How does a small protein hold on to a surface made of strand edges, loops and scattered hydrophobic side chains? Polar backbone groups need hydrogen-bond partners, greasy patches need cover, and both must be served in one geometry. That is the problem posed by our target, a Nudix hydrolase domain-containing protein from Candidatus Saccharibacteria. The structures and binding effects that follow may be plausible, but all are computed and none is measured.

The target sequence: MNVSLESVAKTLLINEKNEVLVLTIGEYKAHPEKSFTPDLPGGRVDPGETSLVAARREMNEEAGIELAEGQFTLAYTKTEFYPKEHKSVSKFLYIARIDTTPEVTVSWEHASYEWMPVENLKSLQLRSFYREAVDYCFETGLV

The starting binder, 77 residues long: MVKEFRLVVENKGDKEGELGYAVVYIYNENGRKLVELLVFVESGKTASMLLAIPNVERVYMKAEISSDDIEVRLEEL

Predicted starting complex, target first:
Amino acid sequence: MNVSLESVAKTLLINEKNEVLVLTIGEYKAHPEKSFTPDLPGGRVDPGETSLVAARREMNEEAGIELAEGQFTLAYTKTEFYPKEHKSVSKFLYIARIDTTPEVTVSWEHASYEWMPVENLKSLQLRSFYREAVDYCFETGLV
Amino acid sequence: MVKEFRLVVENKGDKEGELGYAVVYIYNENGRKLVELLVFVESGKTASMLLAIPNVERVYMKAEISSDDIEVRLEEL
């Protein structure tokens, strides 16, 4: 029995004011429950790239922000297994810190963006992995 | 500094259709867990994943395997 393997990389981008970039998913007909919910910059890792390359690429594509590799820390990973779909998804959360707040240009896939105080992540309605990952970041002092 | 690796999980089993797995843990030089991944691999097959871990000097790997047929390697690129 074959299990397909996918990877997703997302980033907590934190500015000089200790605010994190949060995006709002636009209308998403394939998965309507995700429409207009909070999201972090990031997405699927393409074949042949690392999760870090994907995180950097997605940050540029979704927010118009270019980051250096040295600005990232790998904070948390976990694999989620979907037995009915014969699929596993390895999820990577990075933290990246910046010294100045850049201009954000959201892609067509997102409705809006917000620089949110990092403390507000404690109550933000995130999908279960990112809820778990963010809680880990607070518990360990990464944020 | 970014360290790049190929994580390789090989299943040397010969029972057709049998699924094996590894849980892979990677830690930094200070003992902080950076990676916890579950990798499934069918008998006779090999799975791999490219990892890039920023801001580490050295990493340490541990693996929990479903059977002795499973081999796990972390190959620095």

Each variant is made from the current lead, initially this starting binder, and compared with it. Edits always name binder residues.

We begin with R32A+E36V. R32 hydrogen-bonds to the backbone of target L74 and rests against target L142, while E36 makes a backbone hydrogen bond to target T77. Predicted affinity decreases. No reliable binding arrangement emerges. Alanine cannot supply arginine's hydrogen bond, but valine may share the blame.

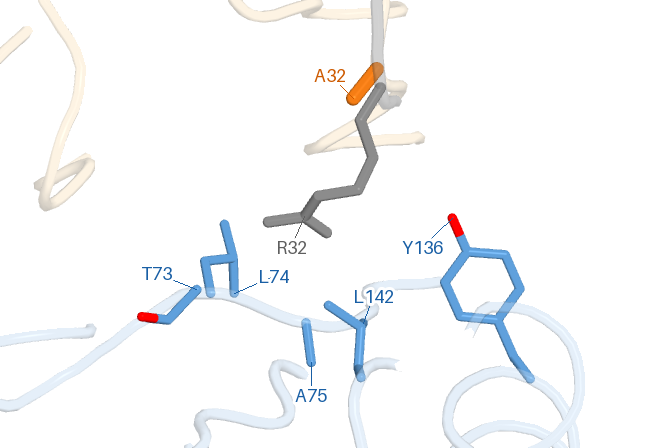
R32A near target L74, Y136 and L142, with the old side chain gray, the new one orange and target residues blue. Dashes in these pictures mark polar contacts in a single prediction; the description keeps to bonds found in a majority of the models.

M49F changes a strand residue that only grazes target S7, S90 and F92. The modelled interaction gets much weaker, and the binder's placement becomes uncertain. A rigid ring probably cannot fit where flexible methionine does.

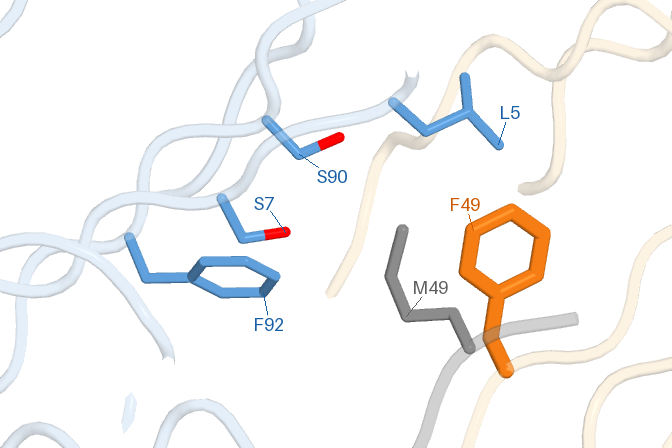
M49F with target L5, S7, S90 and F92.

In E42L+A47V, E42 lies lightly against target M1 and N2, and A47 brushes target L5. This variant ranks far lower, with no dependable docking. Such faint original contacts do not explain the loss.

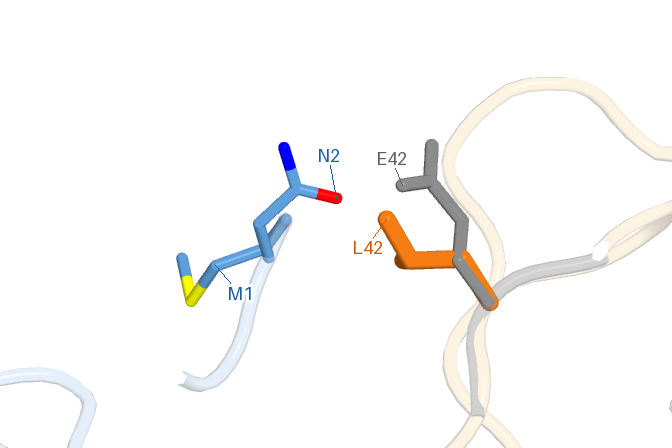
E42L, overlaid on the earlier pose, near target M1 and N2.

Next is K33I+P54M. K33 skims target Y136, while P54 nestles against target L52, F72, T73 and Y94. Predicted affinity decreases sharply. The complex is left unsettled, perhaps because proline's compact ring suits that patch, though its edit is not isolated.

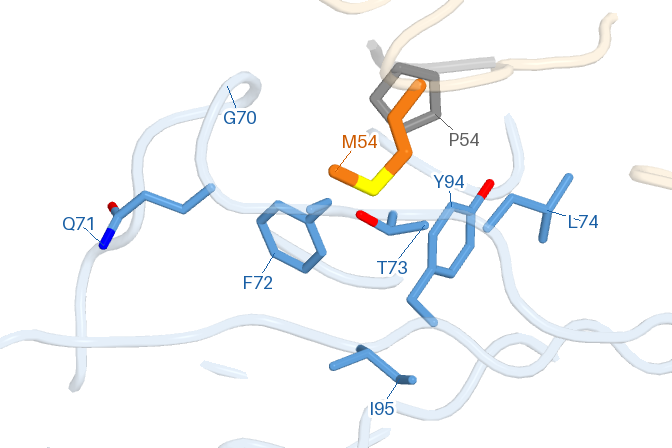
P54M, overlaid on the earlier pose, near target F72, T73 and Y94.

L38I+A52F alters L38, which touches target T79 and hydrogen-bonds to it through the backbone, and A52, which sits against target T50 and L52. The pair is computed to be highly unfavorable. No trustworthy complex results; phenylalanine may crowd a space that accommodates alanine's methyl group.

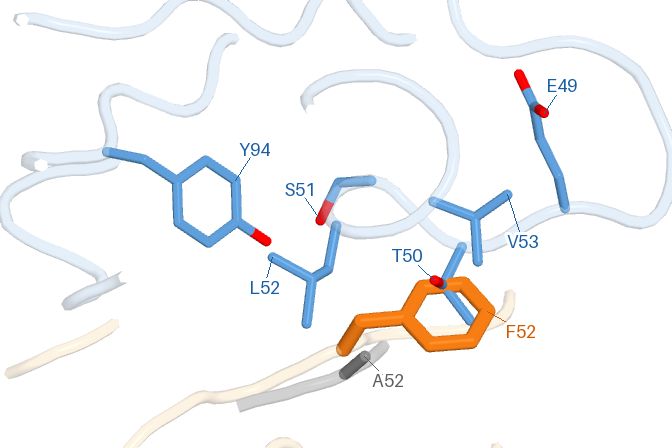
A52F, overlaid on the earlier pose, near target T50, L52 and Y94.

N55H replaces a loop asparagine that hydrogen-bonds to the backbone of target G70 and F72. Predicted affinity increases, and this becomes the current lead. Histidine keeps those bonds and also leans on target G70, so its polar ring probably adds useful contact. Elsewhere, binder R32 loses its hydrogen bond, binder P54 leaves target L52 and T73, and binder E4 approaches the like-charged target E69.

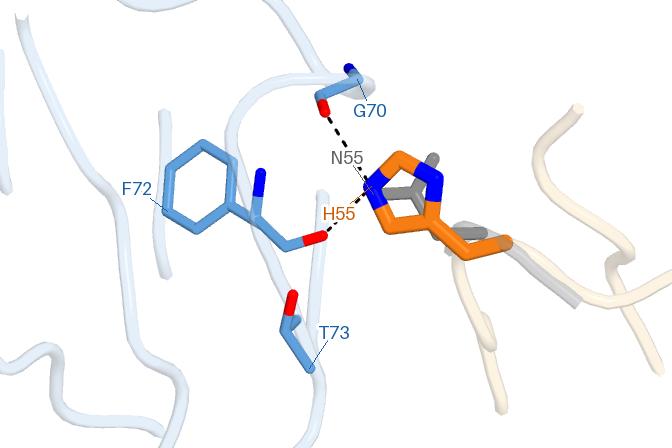
N55H with target G70, F72 and T73.

Now consider E36N+A52G. E36 has its backbone bond to target T77; A52 contacts target T50 and L52 and now has a backbone bond to target Y94. The modelled interaction gets much stronger, and both edits carry forward. N36 keeps its bond, while G52 bonds to target S51 as well as Y94. Binder L50 gains a backbone bond with target S51, and binder P54 regains target L52. Removing the methyl plausibly lets the backbones approach, although N36 may contribute too.

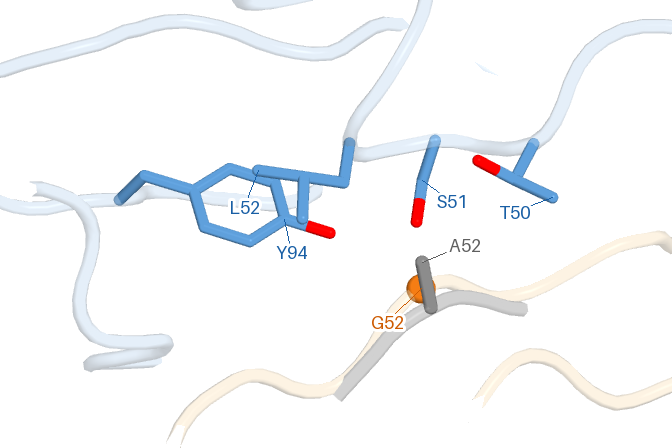
A52G with target T50, S51, L52 and Y94.

R32K+H55G changes R32, once more bonded to the backbone of target L74, and H55, bonded to target G70 and F72. Predicted affinity is essentially unchanged, so the lead stays. K32 only brushes target Y136 and L142, G55 has no lasting contact, and binder P54 picks up target T73. The lost bonds seem dispensable here, or are compensated.

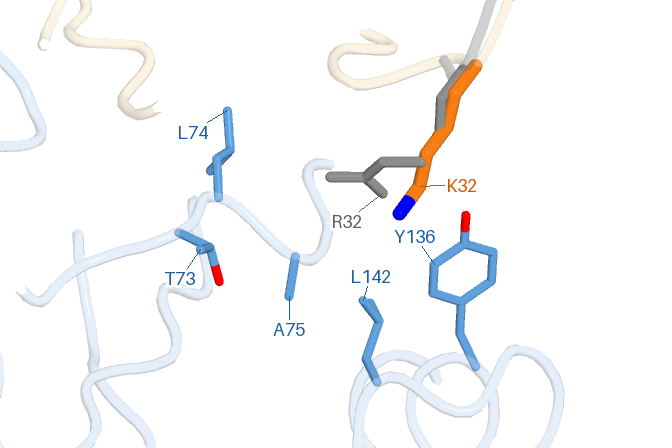
R32K with target L74, Y136 and L142.

In N36Y+M49S, N36 holds the backbone bond to target T77, and M49 now rests on target S90 and F92. The variant ranks much lower. Y36 preserves the bond, but S49 contacts target L5 instead. Binder G17, L37 and F40 lose their contacts with target M1, F92 and S88, respectively. Serine may be too small and polar to cover target F92.

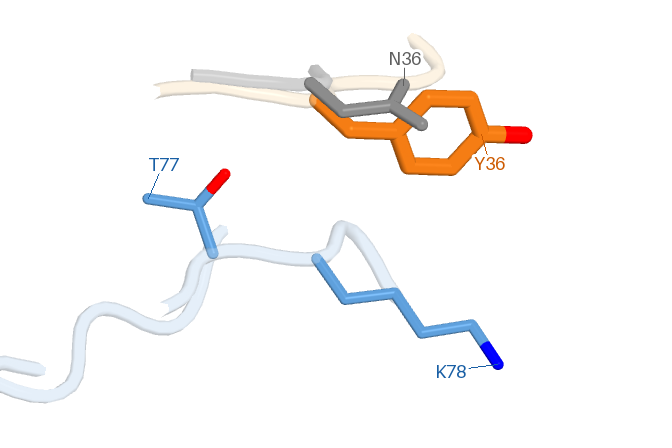
N36Y with target T77 and K78.

V2N+L19A edits V2, which lies against target L52 and E69, and L19, which covers target V3. Predicted affinity decreases steeply. N2 merely skims target E69 and G70, and A19 just reaches target M1. Lost hydrophobic cover is the likely cost.

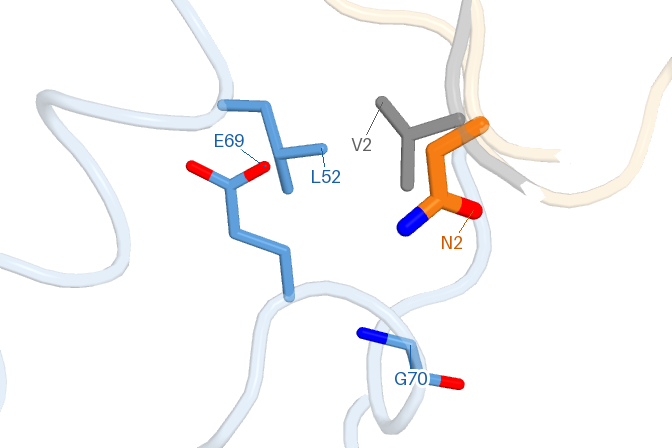
V2N with target L52, E69 and G70.

With F40L+L51N, we change F40, spanning target V3, F81 and S88, and L51, touching target F92. The modelled interaction gets far weaker. L40 retains only target F81, and N51 still meets target F92. Reduced reach and an amide against an aromatic ring could both hurt.

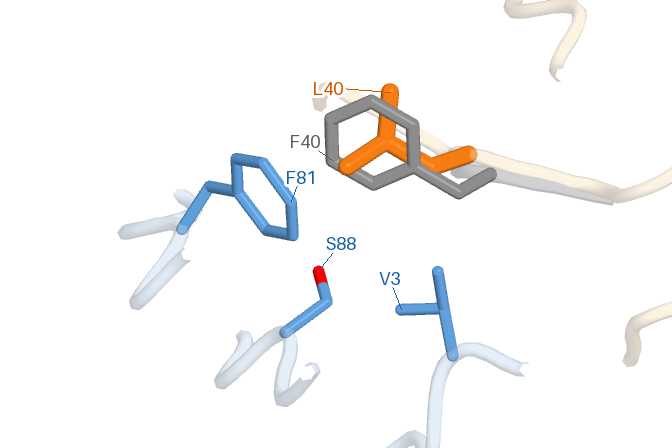
F40L with target V3, F81 and S88.

G17F+V39D involves G17, paired backbone to backbone with target M1, and V39, in slight contact with target L5. This is computed to be very unfavorable. The binder finds no convincing position. Phenylalanine may strain the loop, or aspartate may put charge in greasy surroundings.

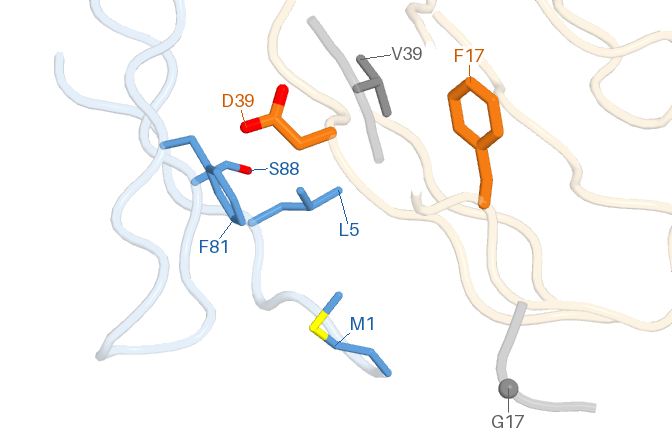
G17F+V39D, overlaid on the earlier pose, with target M1, L5, F81 and S88.

R32L+P54K replaces R32, with its bond to target L74, and P54, seated against target L52, F72 and Y94. It ranks far lower, without a reliable docking. Like methionine earlier, lysine may fit proline's seat poorly, though again another edit accompanies it.

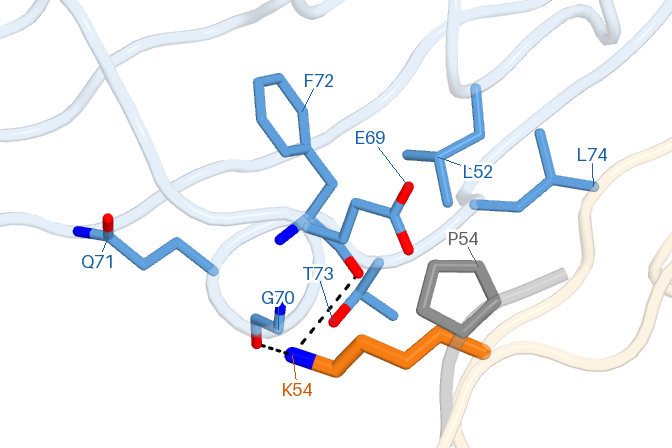
P54K, overlaid with target L52, E69, F72 and L74.

In N36L+H55T, the original residues hydrogen-bond to target T77 and to target G70 and F72, respectively. Predicted affinity decreases greatly, and the arrangement becomes uncertain. Since glycine was tolerated at binder position 55, suspicion falls on leucine or on threonine's branching.

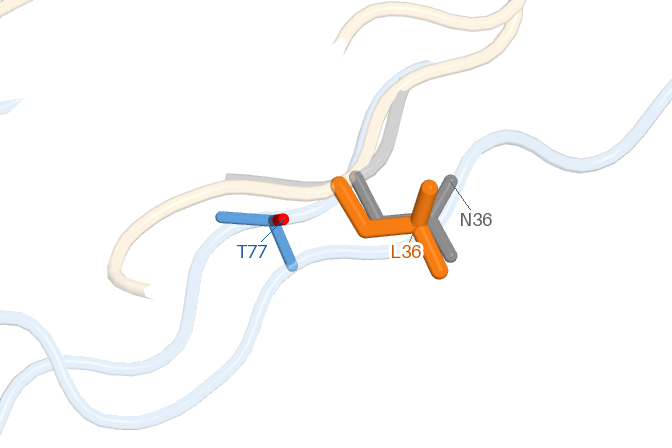
N36L beside target T77.

Then comes E4F+L50Q. E4 touches target T50 and sits near target E69; L50 lies along target G48, E49 and T50, with a backbone bond to target S51. The modelled interaction gets much weaker. No credible complex remains, suggesting that any relief of charge repulsion is outweighed by the added ring or the lost leucine.

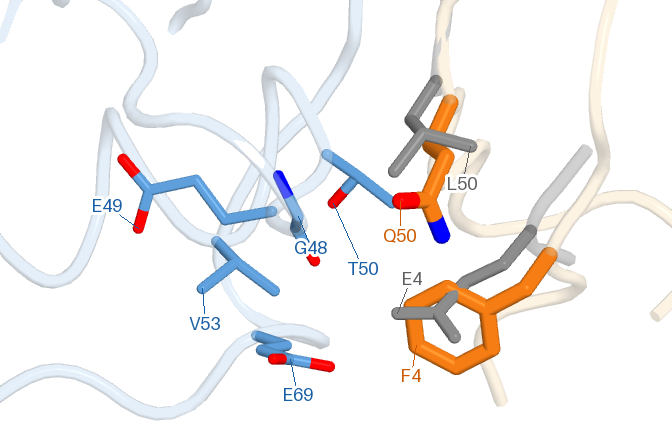
E4F+L50Q with target G48, E49, T50 and E69.

F5L+L51I changes F5, which has no persistent target contact, and L51, which meets target F92. This variant ranks higher and becomes the current lead. Binder L5 stays clear of the target, and I51 still meets target F92. The contacts do not explain the gain; better packing within the binder is one possibility.

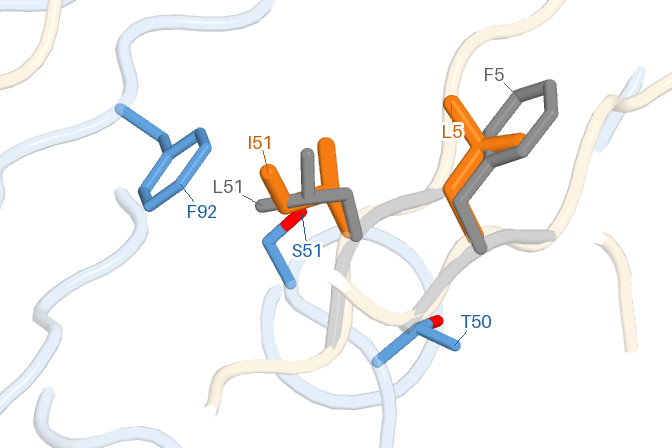
F5L+L51I with target T50, S51 and F92.

V2T+A47G alters V2, against target L52 and E69, and A47, grazing target L5. The effect is computed to be about neutral, and neither edit is kept. T2 touches the same partners more lightly, G47 still grazes target L5, and binder E42 gains target M1 as binder F40 loses target S88. Threonine's valine-like shape may explain the tolerance.

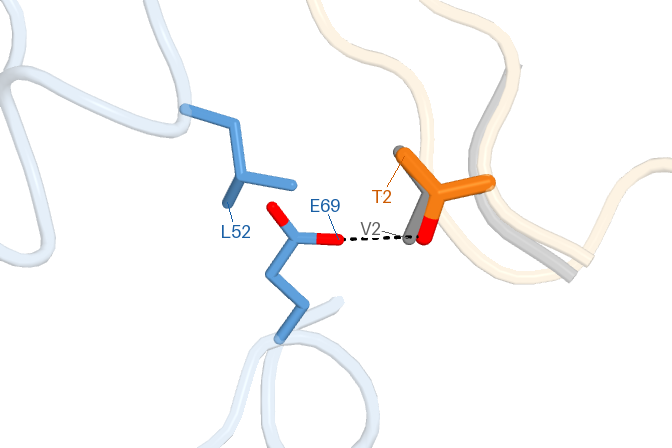
V2T with target L52 and E69.

L38R replaces the leucine that touches and backbone-bonds to target T79. Predicted affinity holds about level, leaving the lead in place. Arginine keeps both interactions, while binder L37 gains target K78 and binder F40 loses target V3. The backbone probably matters more here than the side chain's charge.

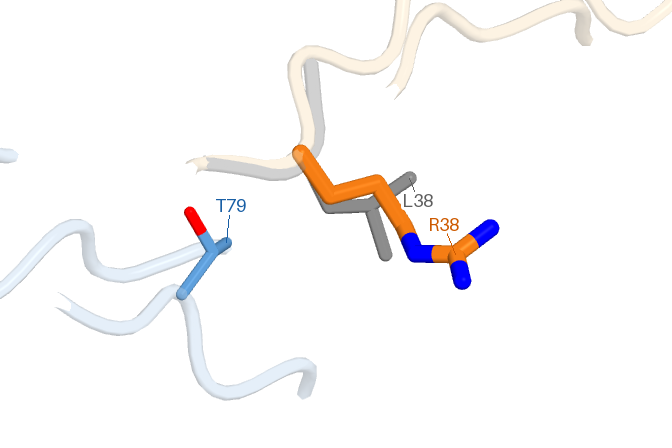
L38R beside target T79.

In I53V+H55Y, I53 rests on target L74, and H55 bonds to target G70 and F72. The modelled interaction gets weaker. V53 scarcely reaches target L74, and Y55 keeps its hold on target G70 but loses the bond to target F72. Either the shortened side chain or the larger ring could be responsible.

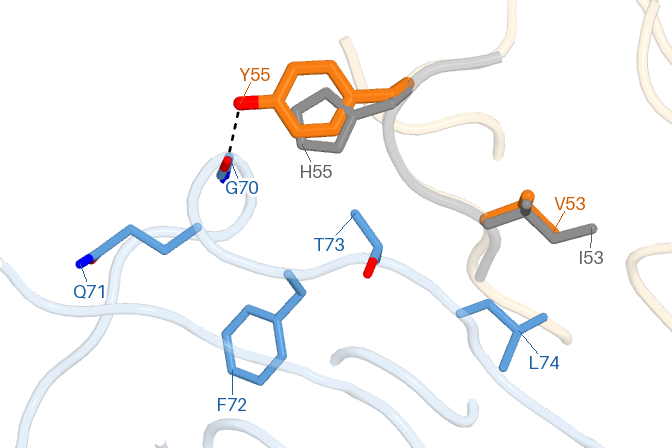
I53V+H55Y with target G70, F72 and L74.

The best design overall is therefore F5L+E36N+L51I+A52G+N55H. It ranks far higher than the start, and its interface is predicted with confidence.

Its sequence: MVKELRLVVENKGDKEGELGYAVVYIYNENGRKLVNLLVFVESGKTASMLIGIPHVERVYMKAEISSDDIEVRLEEL

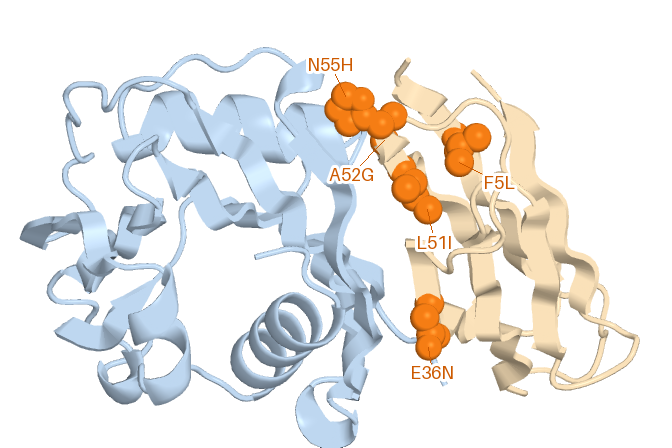
The final complex, with the target pale blue, the binder pale orange and side chains that differ from the start as orange spheres.

So what does this target want? The predictions favor backbone hydrogen bonds from binder positions 36 and 38 to target T77 and T79, from 50 and 52 to target S51, from 52 to target Y94, and from 17 to target M1. The best design has asparagine at 36 and glycine at 17 and 52, while 38 accepts leucine or arginine.

Around those bonds, the predictions favor fitted hydrophobic side chains: binder L37, M49 and I51 over target F92, binder L19 and F40 over target V3, binder L50 along the target's G48 loop, binder I53 on target L74, and binder V2 and P54 by target L52. At binder position 55, histidine is preferred to asparagine, though its bonds appear not to be essential.

The clearest thing to avoid is phenylalanine at binder position 49. Paired edits also caution against bulk at 17 or 52, replacing proline at 54, trimming 19, 40 or 53, and polar residues at 39, 49, 50 or 51, although none of those predicted penalties can be assigned to one edit alone.